The target was a glutaredoxin from Pseudomonadota, a small thiol-disulfide redox protein. Its binding site combined a helix rich in charged side chains with the loops around it, and the binder was a nanobody.

Target sequence: MANVTIYSSDYCPFCIRAKQLLTSKSVDFNEINVDGQRERRQEMMEKSGRHTVPQIWIDELHVGGCDELFALEREQKLDALLAK

Starting nanobody: EVQLVESGGGVVQPGRSLRLSCAASGFTIGSYVMHWVRQAPGKGLEWIGNIDKDGNPYYNPSLKSLVTISRDDSTNTLYLQMNSLRAEDTAIYYCARERKSDHSGEYDIDYLDSWGKGTLVTVSS

Here is the predicted structure of the unmutated complex.
């Protein structure tokens, strides 16, 4: 199984949806919560080039946010990335 | 009233340089972390970088060699210098203010709480 990392917020519905998809695939993802954590959000921006949560990596591949993760699922590409 | 007004956009040829300005009113710009973000046609928002309260800039790694962010506290103005412009740099460029942390959840929902209307940069021959 690939190593999955997600930057997330408890107050973000898109983060909830992204985590639900990953959980449905039996992924034990590493969650980095940014609530009240400016330093974690700055790190996310410097790693992703995006200022919004969620931001998701599968191994070293920056997938993007919720929309991009679900696009991979719709295109039937997500399972192959996760199986690595 | 908090306002951010970007200027300096326009049509430029590839390889040229351009400096964008963001005039702030209703708050002291040096009291906030300030950001530049852009949106190319048909694309999502891309974070360019920010400048912290002490004046230290931080950048999107893919753009770091092409951009410089600076701030002039005496004129309450944020700047974005862009060099060696390419067609893919065509976008609407926004300045935005980072919400101050207040221990509520709202900081992380409305992380950039004030935005300008944007200035269009078109890189075309």
């Amino acid at each position: 199984m690939a190593n999955v990392t997600i930057y997330s917020s408890d107050y973000c519905p898109f983060c909830i949806r992204a985590k639900q998809l990953l959980t449905s695939k039996s992924v034990d993802f590493n969650e980095i919560n940014v609530d009240g954590q400016r330093e974690r959000r700055q790190e996310m921006m410097e790693k992703s080039g995006r200022h919004t949560v969620p931001q998701i990596w599968i191994d070293e591949l920056h997938v993007g946010g919720c929309d991009e993760l679900f696009a991979l699922e719709r295109e039937q590409k997500l399972d192959a990335l996760l199986a690595k | 009233e908090v306002q951010l007004v970007e200027s300096g956009g326009g049509v430029v040829q590839p390889g040229r340089s351009l400096r964008l300005s963001c005039a702030a009113s209703g708050f002291t710009i040096g009291s906030y972390v300030m950001h530049w973000v852009r949106q190319a046609p048909g694309k999502g928002l891309e974070w360019i970088g920010n400048i912290d309260k002490d004046g230290n800039p931080y950048y999107n790694p893919s753009l770091k060699s092409l951009v410089t962010i600076s701030r002039d506290d005496s004129t309450n103005t944020l700047y974005l210098q862009m060099n060696s412009l390419r067609a893919e740099d065509t976008a609407i460029y926004y300045c935005a203010r980072e919400r101050k942390s207040d221990h509520s959840g709202e900081y992380d929902i409305d992380y950039l709480d004030s935005w300008g209307k944007g200035t269009l940069v078109t890189v075309s021959s």

Numbering is sequential along each chain, not an antibody scheme. All structures and outcomes came from computer prediction, and none was measured experimentally.

At the start, the nanobody's E98 and D108 formed salt bridges with R38 and R41 on the target helix, while its H35, W47 and Y111 surrounded target M45. Framework residues also met the target's loop from G49 to H51. Each design below was made from the best one so far, the incumbent, and compared with it.

## Design 1: Y58R/E98S

Y58R/E98S ranked far worse than the start, which remained the incumbent. In CDR2, Y58 had rested against target E46, and in CDR3, E98 had paired with target R38. The variant had no reliable predicted pose. Losing either the aromatic contact or the salt bridge could have been responsible.

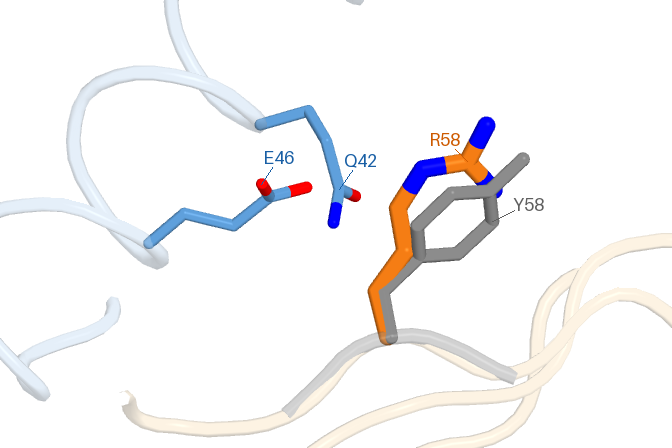
Y58R overlaid on the earlier pose near target Q42 and E46, with the old side chain gray, the new one orange and target residues blue. In every panel, a dashed line is a polar contact in that particular model; the text counts only contacts that most of the models share.

## Design 2: S31N/V33I/G105S

S31N/V33I/G105S ranked better and became the incumbent. In CDR1, I33 lay against target R38 as valine had, and its extra carbon may have covered the arginine's stem better. Position 31 had no lasting contact before or after, and CDR3 position 105 lost a faint touch on target Y11. No single substitution could be credited.

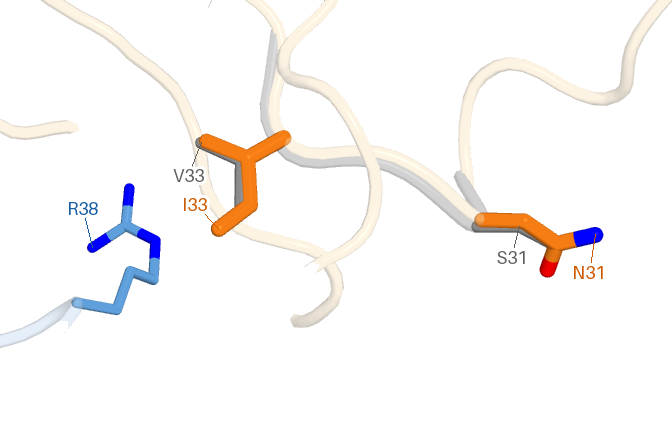
V33I and S31N, with target R38.

## Design 3: H35V/N50Y/Y111E

H35V/N50Y/Y111E was predicted to destabilize the complex greatly. CDR1's H35 had contacted target M45, CDR2's N50 had hydrogen-bonded to target Q42, and CDR3's Y111 had covered target R41 and M45. No dependable pose emerged, plausibly because two rings were stripped from the methionine while a small polar partner became bulky.

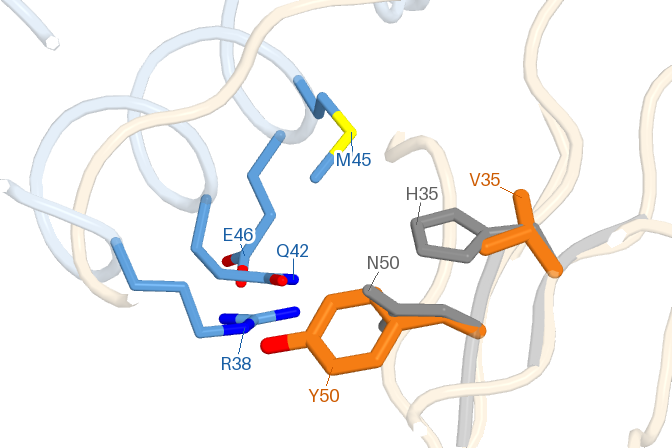
N50Y and H35V overlaid on the earlier pose, with target R38, Q42, M45 and E46.

## Design 4: I109L/Y111F

I109L/Y111F was superior by the score, and both CDR3 substitutions were carried forward. F111 kept the tyrosine's contacts with target R41 and M45, whereas L109 lost the isoleucine's contact with target Y11. A less polar ring may have suited the methionine, although the two changes were not separated.

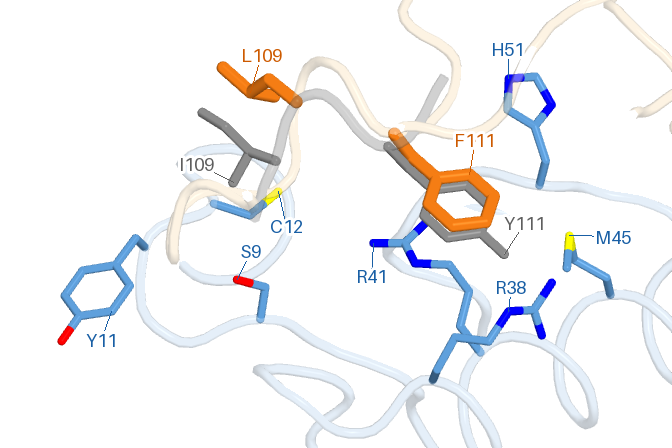
Y111F and I109L, with target residues including Y11, R41 and M45.

## Design 5: I33S/Y107F/F111D

I33S/Y107F/F111D ranked far worse and could not be placed with confidence. In the incumbent, I33 had met target R38, CDR3's Y107 had met target Y11, and F111 had met target R41 and M45. Serine and aspartate probably offered too little nonpolar surface, though any of the three substitutions could have contributed.

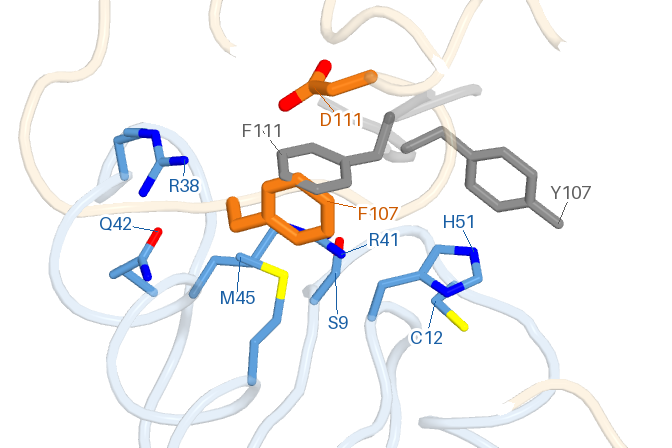
Y107F and F111D overlaid on the earlier pose, near target R38, R41 and M45.

## Design 6: E98Q/F111Y

E98Q/F111Y was far inferior by the score, with no trustworthy pose. Glutamine removed the charge that had paired with target R38, while tyrosine restored a hydroxyl to the ring that had covered target R41 and M45. Because earlier incumbents had accommodated Y111, the lost charge was the likelier cause.

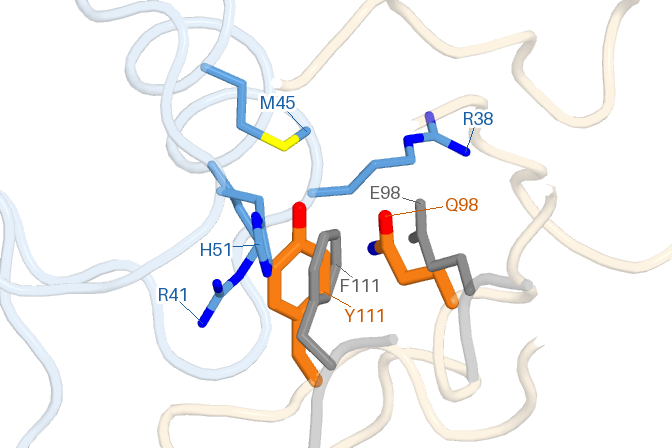
F111Y and E98Q, with target R38, R41, M45 and H51.

## Design 7: Y107F

On its own, Y107F ranked far worse. The tyrosine had leaned on target Y11, and the phenylalanine reached target C12 and P13 as well, while the nanobody's E98 gained packing against target R38. These added contacts did not explain the drop.

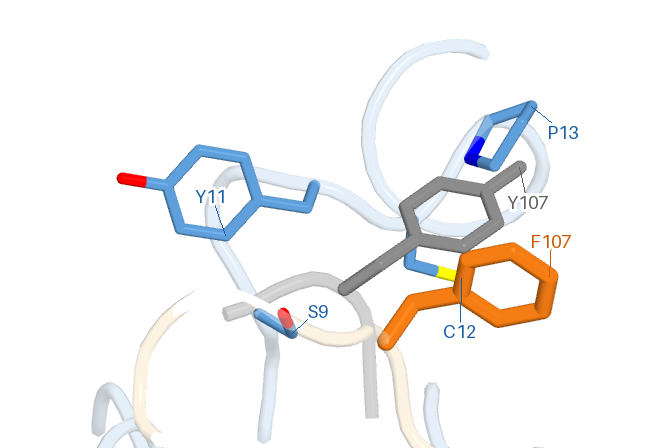
Y107F, with target S9, Y11, C12 and P13.

## Design 8: Y107F/F111S

Y107F/F111S was predicted to destabilize the complex severely, and its pose was uncertain. The change at 107, beside target Y11, had already been costly alone. Replacing the ring over target R41 and M45 with a small polar serine may have added to the damage.

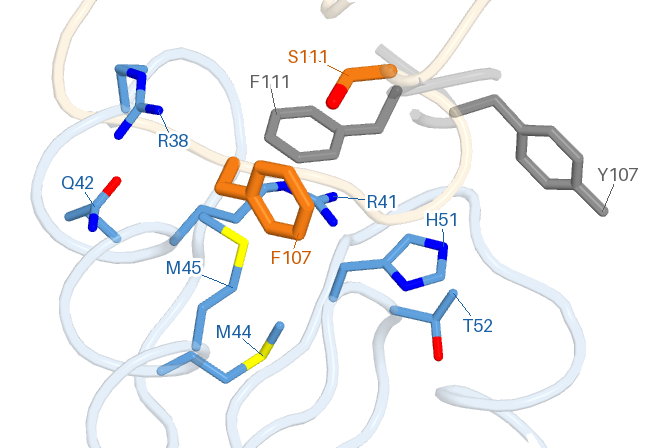
Y107F and F111S overlaid on the earlier pose, near target R41, M45 and H51.

## Design 9: D108E

D108E ranked far better and became the incumbent. In CDR3, the aspartate had lain against target R41 and formed a salt bridge with it. Glutamate kept that bridge, added a hydrogen bond from its own backbone to R41, and made another to the backbone of target G36. It also settled against target Y11 and D35, and the neighboring L109 gained contact with Y11.

One extra methylene apparently let the acid reach the target's loops without giving up the arginine. That seemed to outweigh its closeness to the negative charge of target D35.

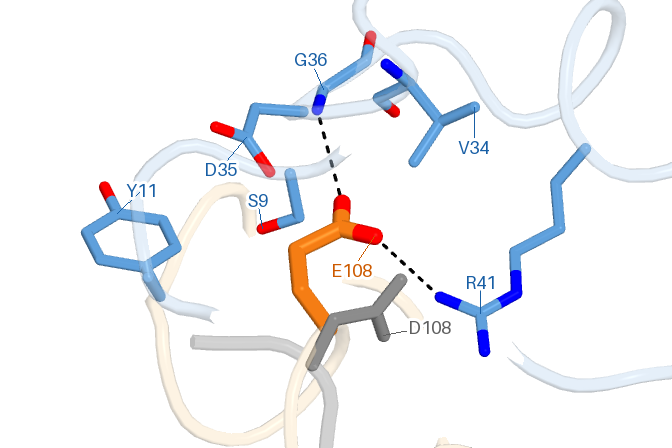
D108E, with target S9, Y11, V34, D35, G36 and R41.

## Design 10: F111M

F111M was far inferior by the score. Methionine kept the contacts with target R41 and M45 and added R38, which the nanobody's E98 also pressed against. However, I33 lost target R38, and both S105 and E108 lost target Y11. A rigid ring may have held the surrounding interface in place better than a flexible chain.

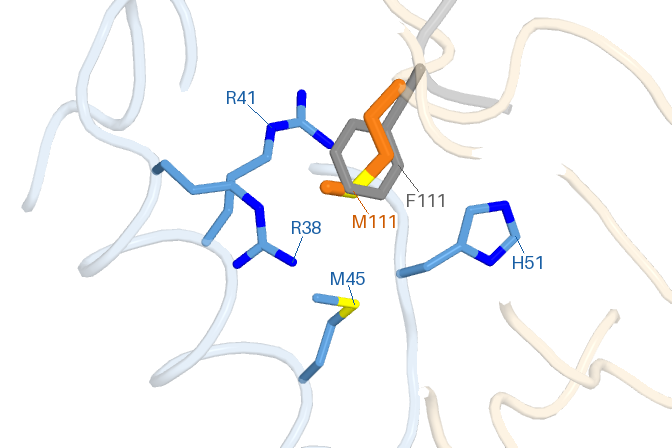
F111M, with target R38, R41, M45 and H51.

## Design 11: H103S

H103S left the ranking essentially unchanged and was not kept. This CDR3 histidine had only grazed target G36, and serine only grazed target Y11, consistent with a position that contributed little.

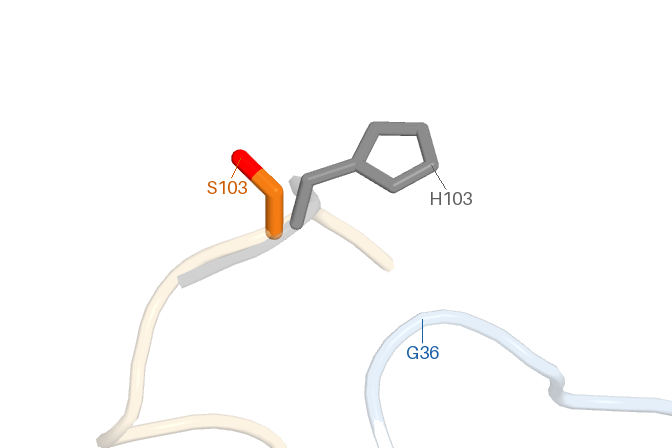
H103S, with target G36.

## Design 12: Y58E/S105F/Y107W

Y58E/S105F/Y107W ranked far worse and yielded no reliable pose. Y58 had rested on target E46, so a glutamate there risked repulsion. In the incumbent, S105 lay against target Y11 and Y107 just brushed target R38, and larger rings might have crowded that part of CDR3.

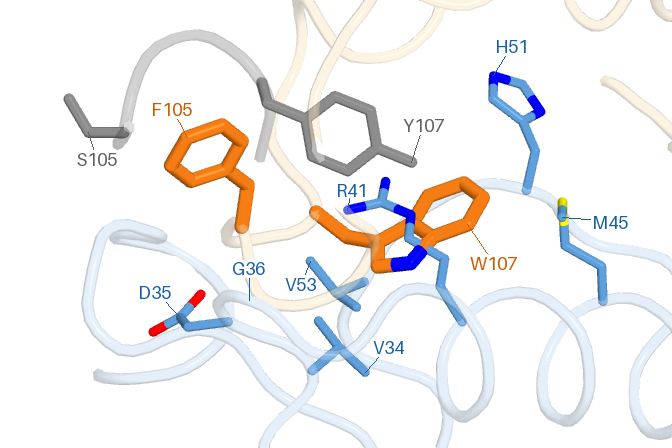
Y107W and S105F overlaid on the earlier pose, near target D35, G36, R41 and M45.

## Design 13: H35Q

The single substitution H35Q was predicted to destabilize the complex greatly. Histidine had sat against target M45, and the variant could not be placed confidently. A flat ring may have fitted the methionine in a way that a flexible amide could not.

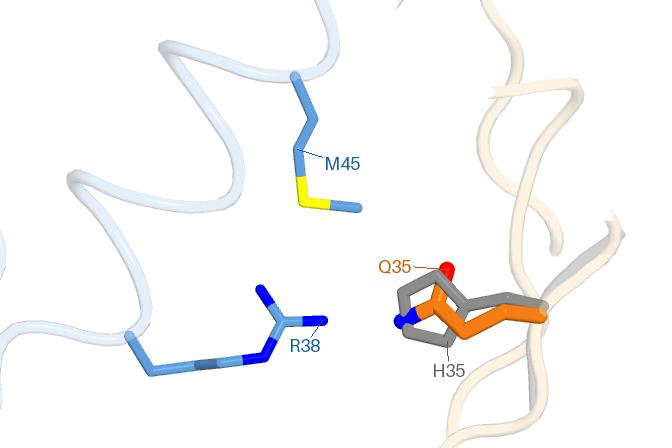
H35Q, with target R38 and M45.

## Design 14: E98R

E98R ranked far worse, leaving no dependable pose. It replaced the acidic partner of target R38 with another positive charge, presumably turning attraction into repulsion. The earlier designs carrying serine or glutamine here were also consistent with a need for the acid.

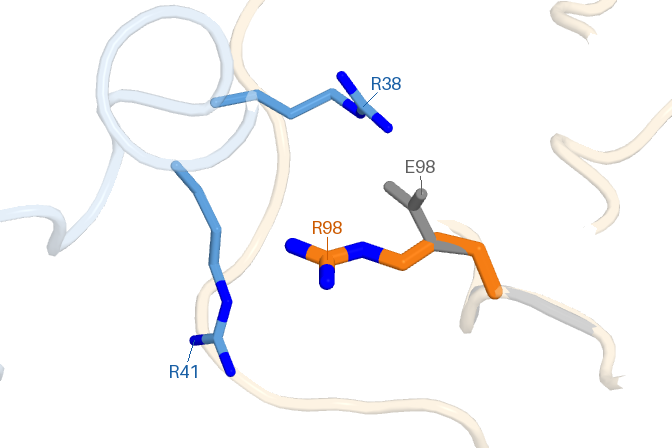
E98R overlaid on the earlier pose, with target R38 and R41.

## Design 15: L109M

L109M was inferior by the score. Leucine had nestled against target Y11, whereas methionine only skimmed Y11, C12 and P13. Glancing contacts apparently did not replace the firmer one made by the branched side chain.

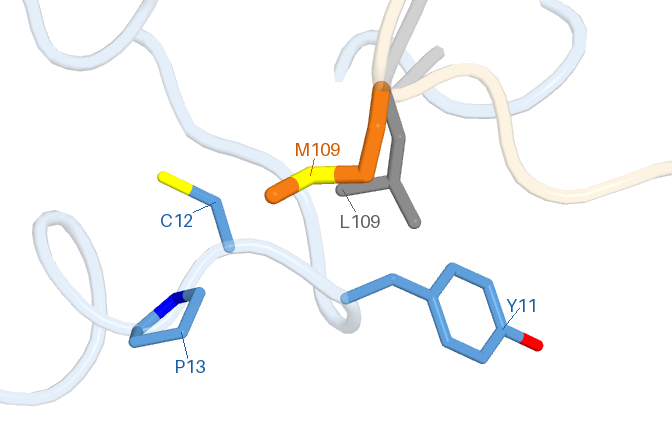
L109M, with target Y11, C12 and P13.

## Design 16: Y59D

Y59D ranked far worse. This CDR2 tyrosine had hardly touched target E46, and aspartate made no lasting contact. Yet over in CDR3, E108 lost its packing against target Y11 and D35 and its hydrogen bond to G36. The effect was probably indirect, perhaps through a shift in how the nanobody sat.

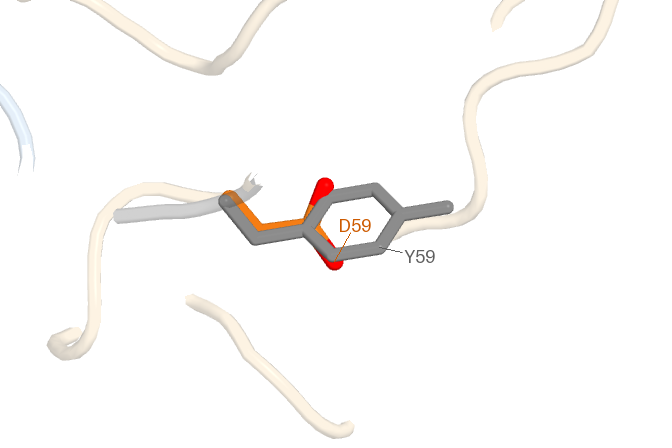
Y59D, with no target residue near enough to be drawn.

## Design 17: I33L/N50D/Y58E

A large destabilization was predicted for I33L/N50D/Y58E, and its pose was unresolved. The original side chains had met target R38, Q42 and E46, respectively. Two new acids near target E46 may have been repelled, although the altered branching at 33 could also have mattered.

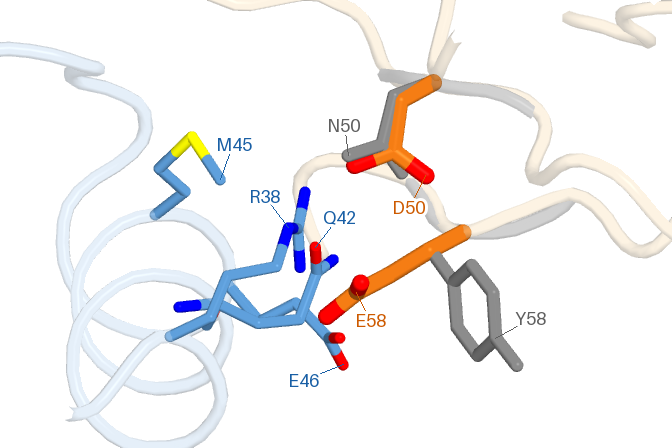
Y58E and N50D overlaid on the earlier pose, with target R38, Q42, M45 and E46.

## Design 18: E108L/L112F

E108L/L112F was far inferior by the score and had no convincing pose. Leucine could not reproduce the glutamate's salt bridge with target R41 or its side-chain hydrogen bond to target G36. CDR3's L112 had sat against target H51, where phenylalanine may have been too large.

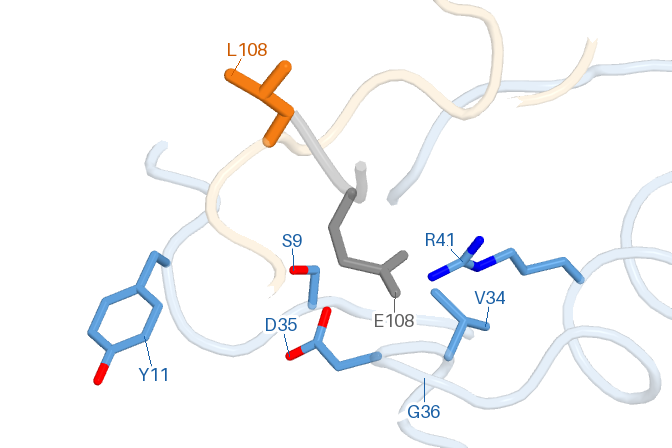
E108L, with target S9, Y11, V34, D35, G36 and R41.

## What the predictions favored

The best overall was design 9, which ranked far better than the start and had a confidently predicted interface. It carried S31N/V33I/G105S/D108E/I109L/Y111F.

Final nanobody: EVQLVESGGGVVQPGRSLRLSCAASGFTIGNYIMHWVRQAPGKGLEWIGNIDKDGNPYYNPSLKSLVTISRDDSTNTLYLQMNSLRAEDTAIYYCARERKSDHSSEYELDFLDSWGKGTLVTVSS

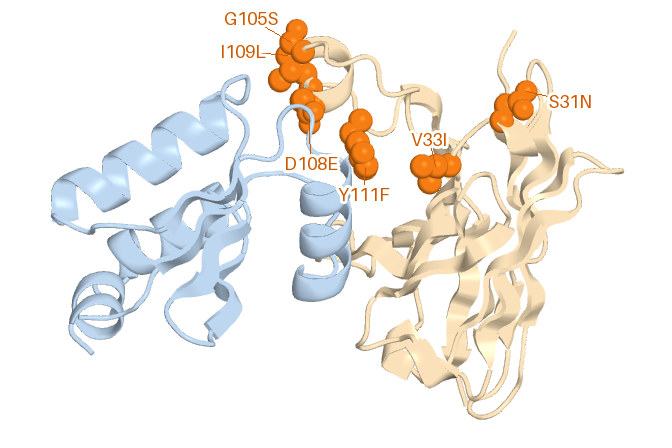
The final complex, with the target pale blue, the nanobody pale orange and side chains that differ from the start as orange spheres.

The predictions favored an acid for each of the target's two helix arginines: E98 for R38 and E108 for R41. At 108, the longer glutamate was preferred, and it also reached target Y11 and G36. Around target M45, they favored the rings of H35 and F111, with branched nonpolar side chains at 33 and 109 against target R38 and Y11.

The best design also retained N50 as a hydrogen-bond partner for target Q42 and Y58 against target E46. Its W47 spanned target M45 and the following loop, while L45, L112 and W115 gathered around target H51. None of these nanobody positions was varied alone, so their preferences were less certain.

The predictions disfavored removing either acid, replacing the rings at 35 or 111 with flexible or small polar side chains, and adding acids to CDR2 near target E46. They also favored keeping the nanobody's Y59 and Y107, whose substitution cost far more than their modest contacts suggested.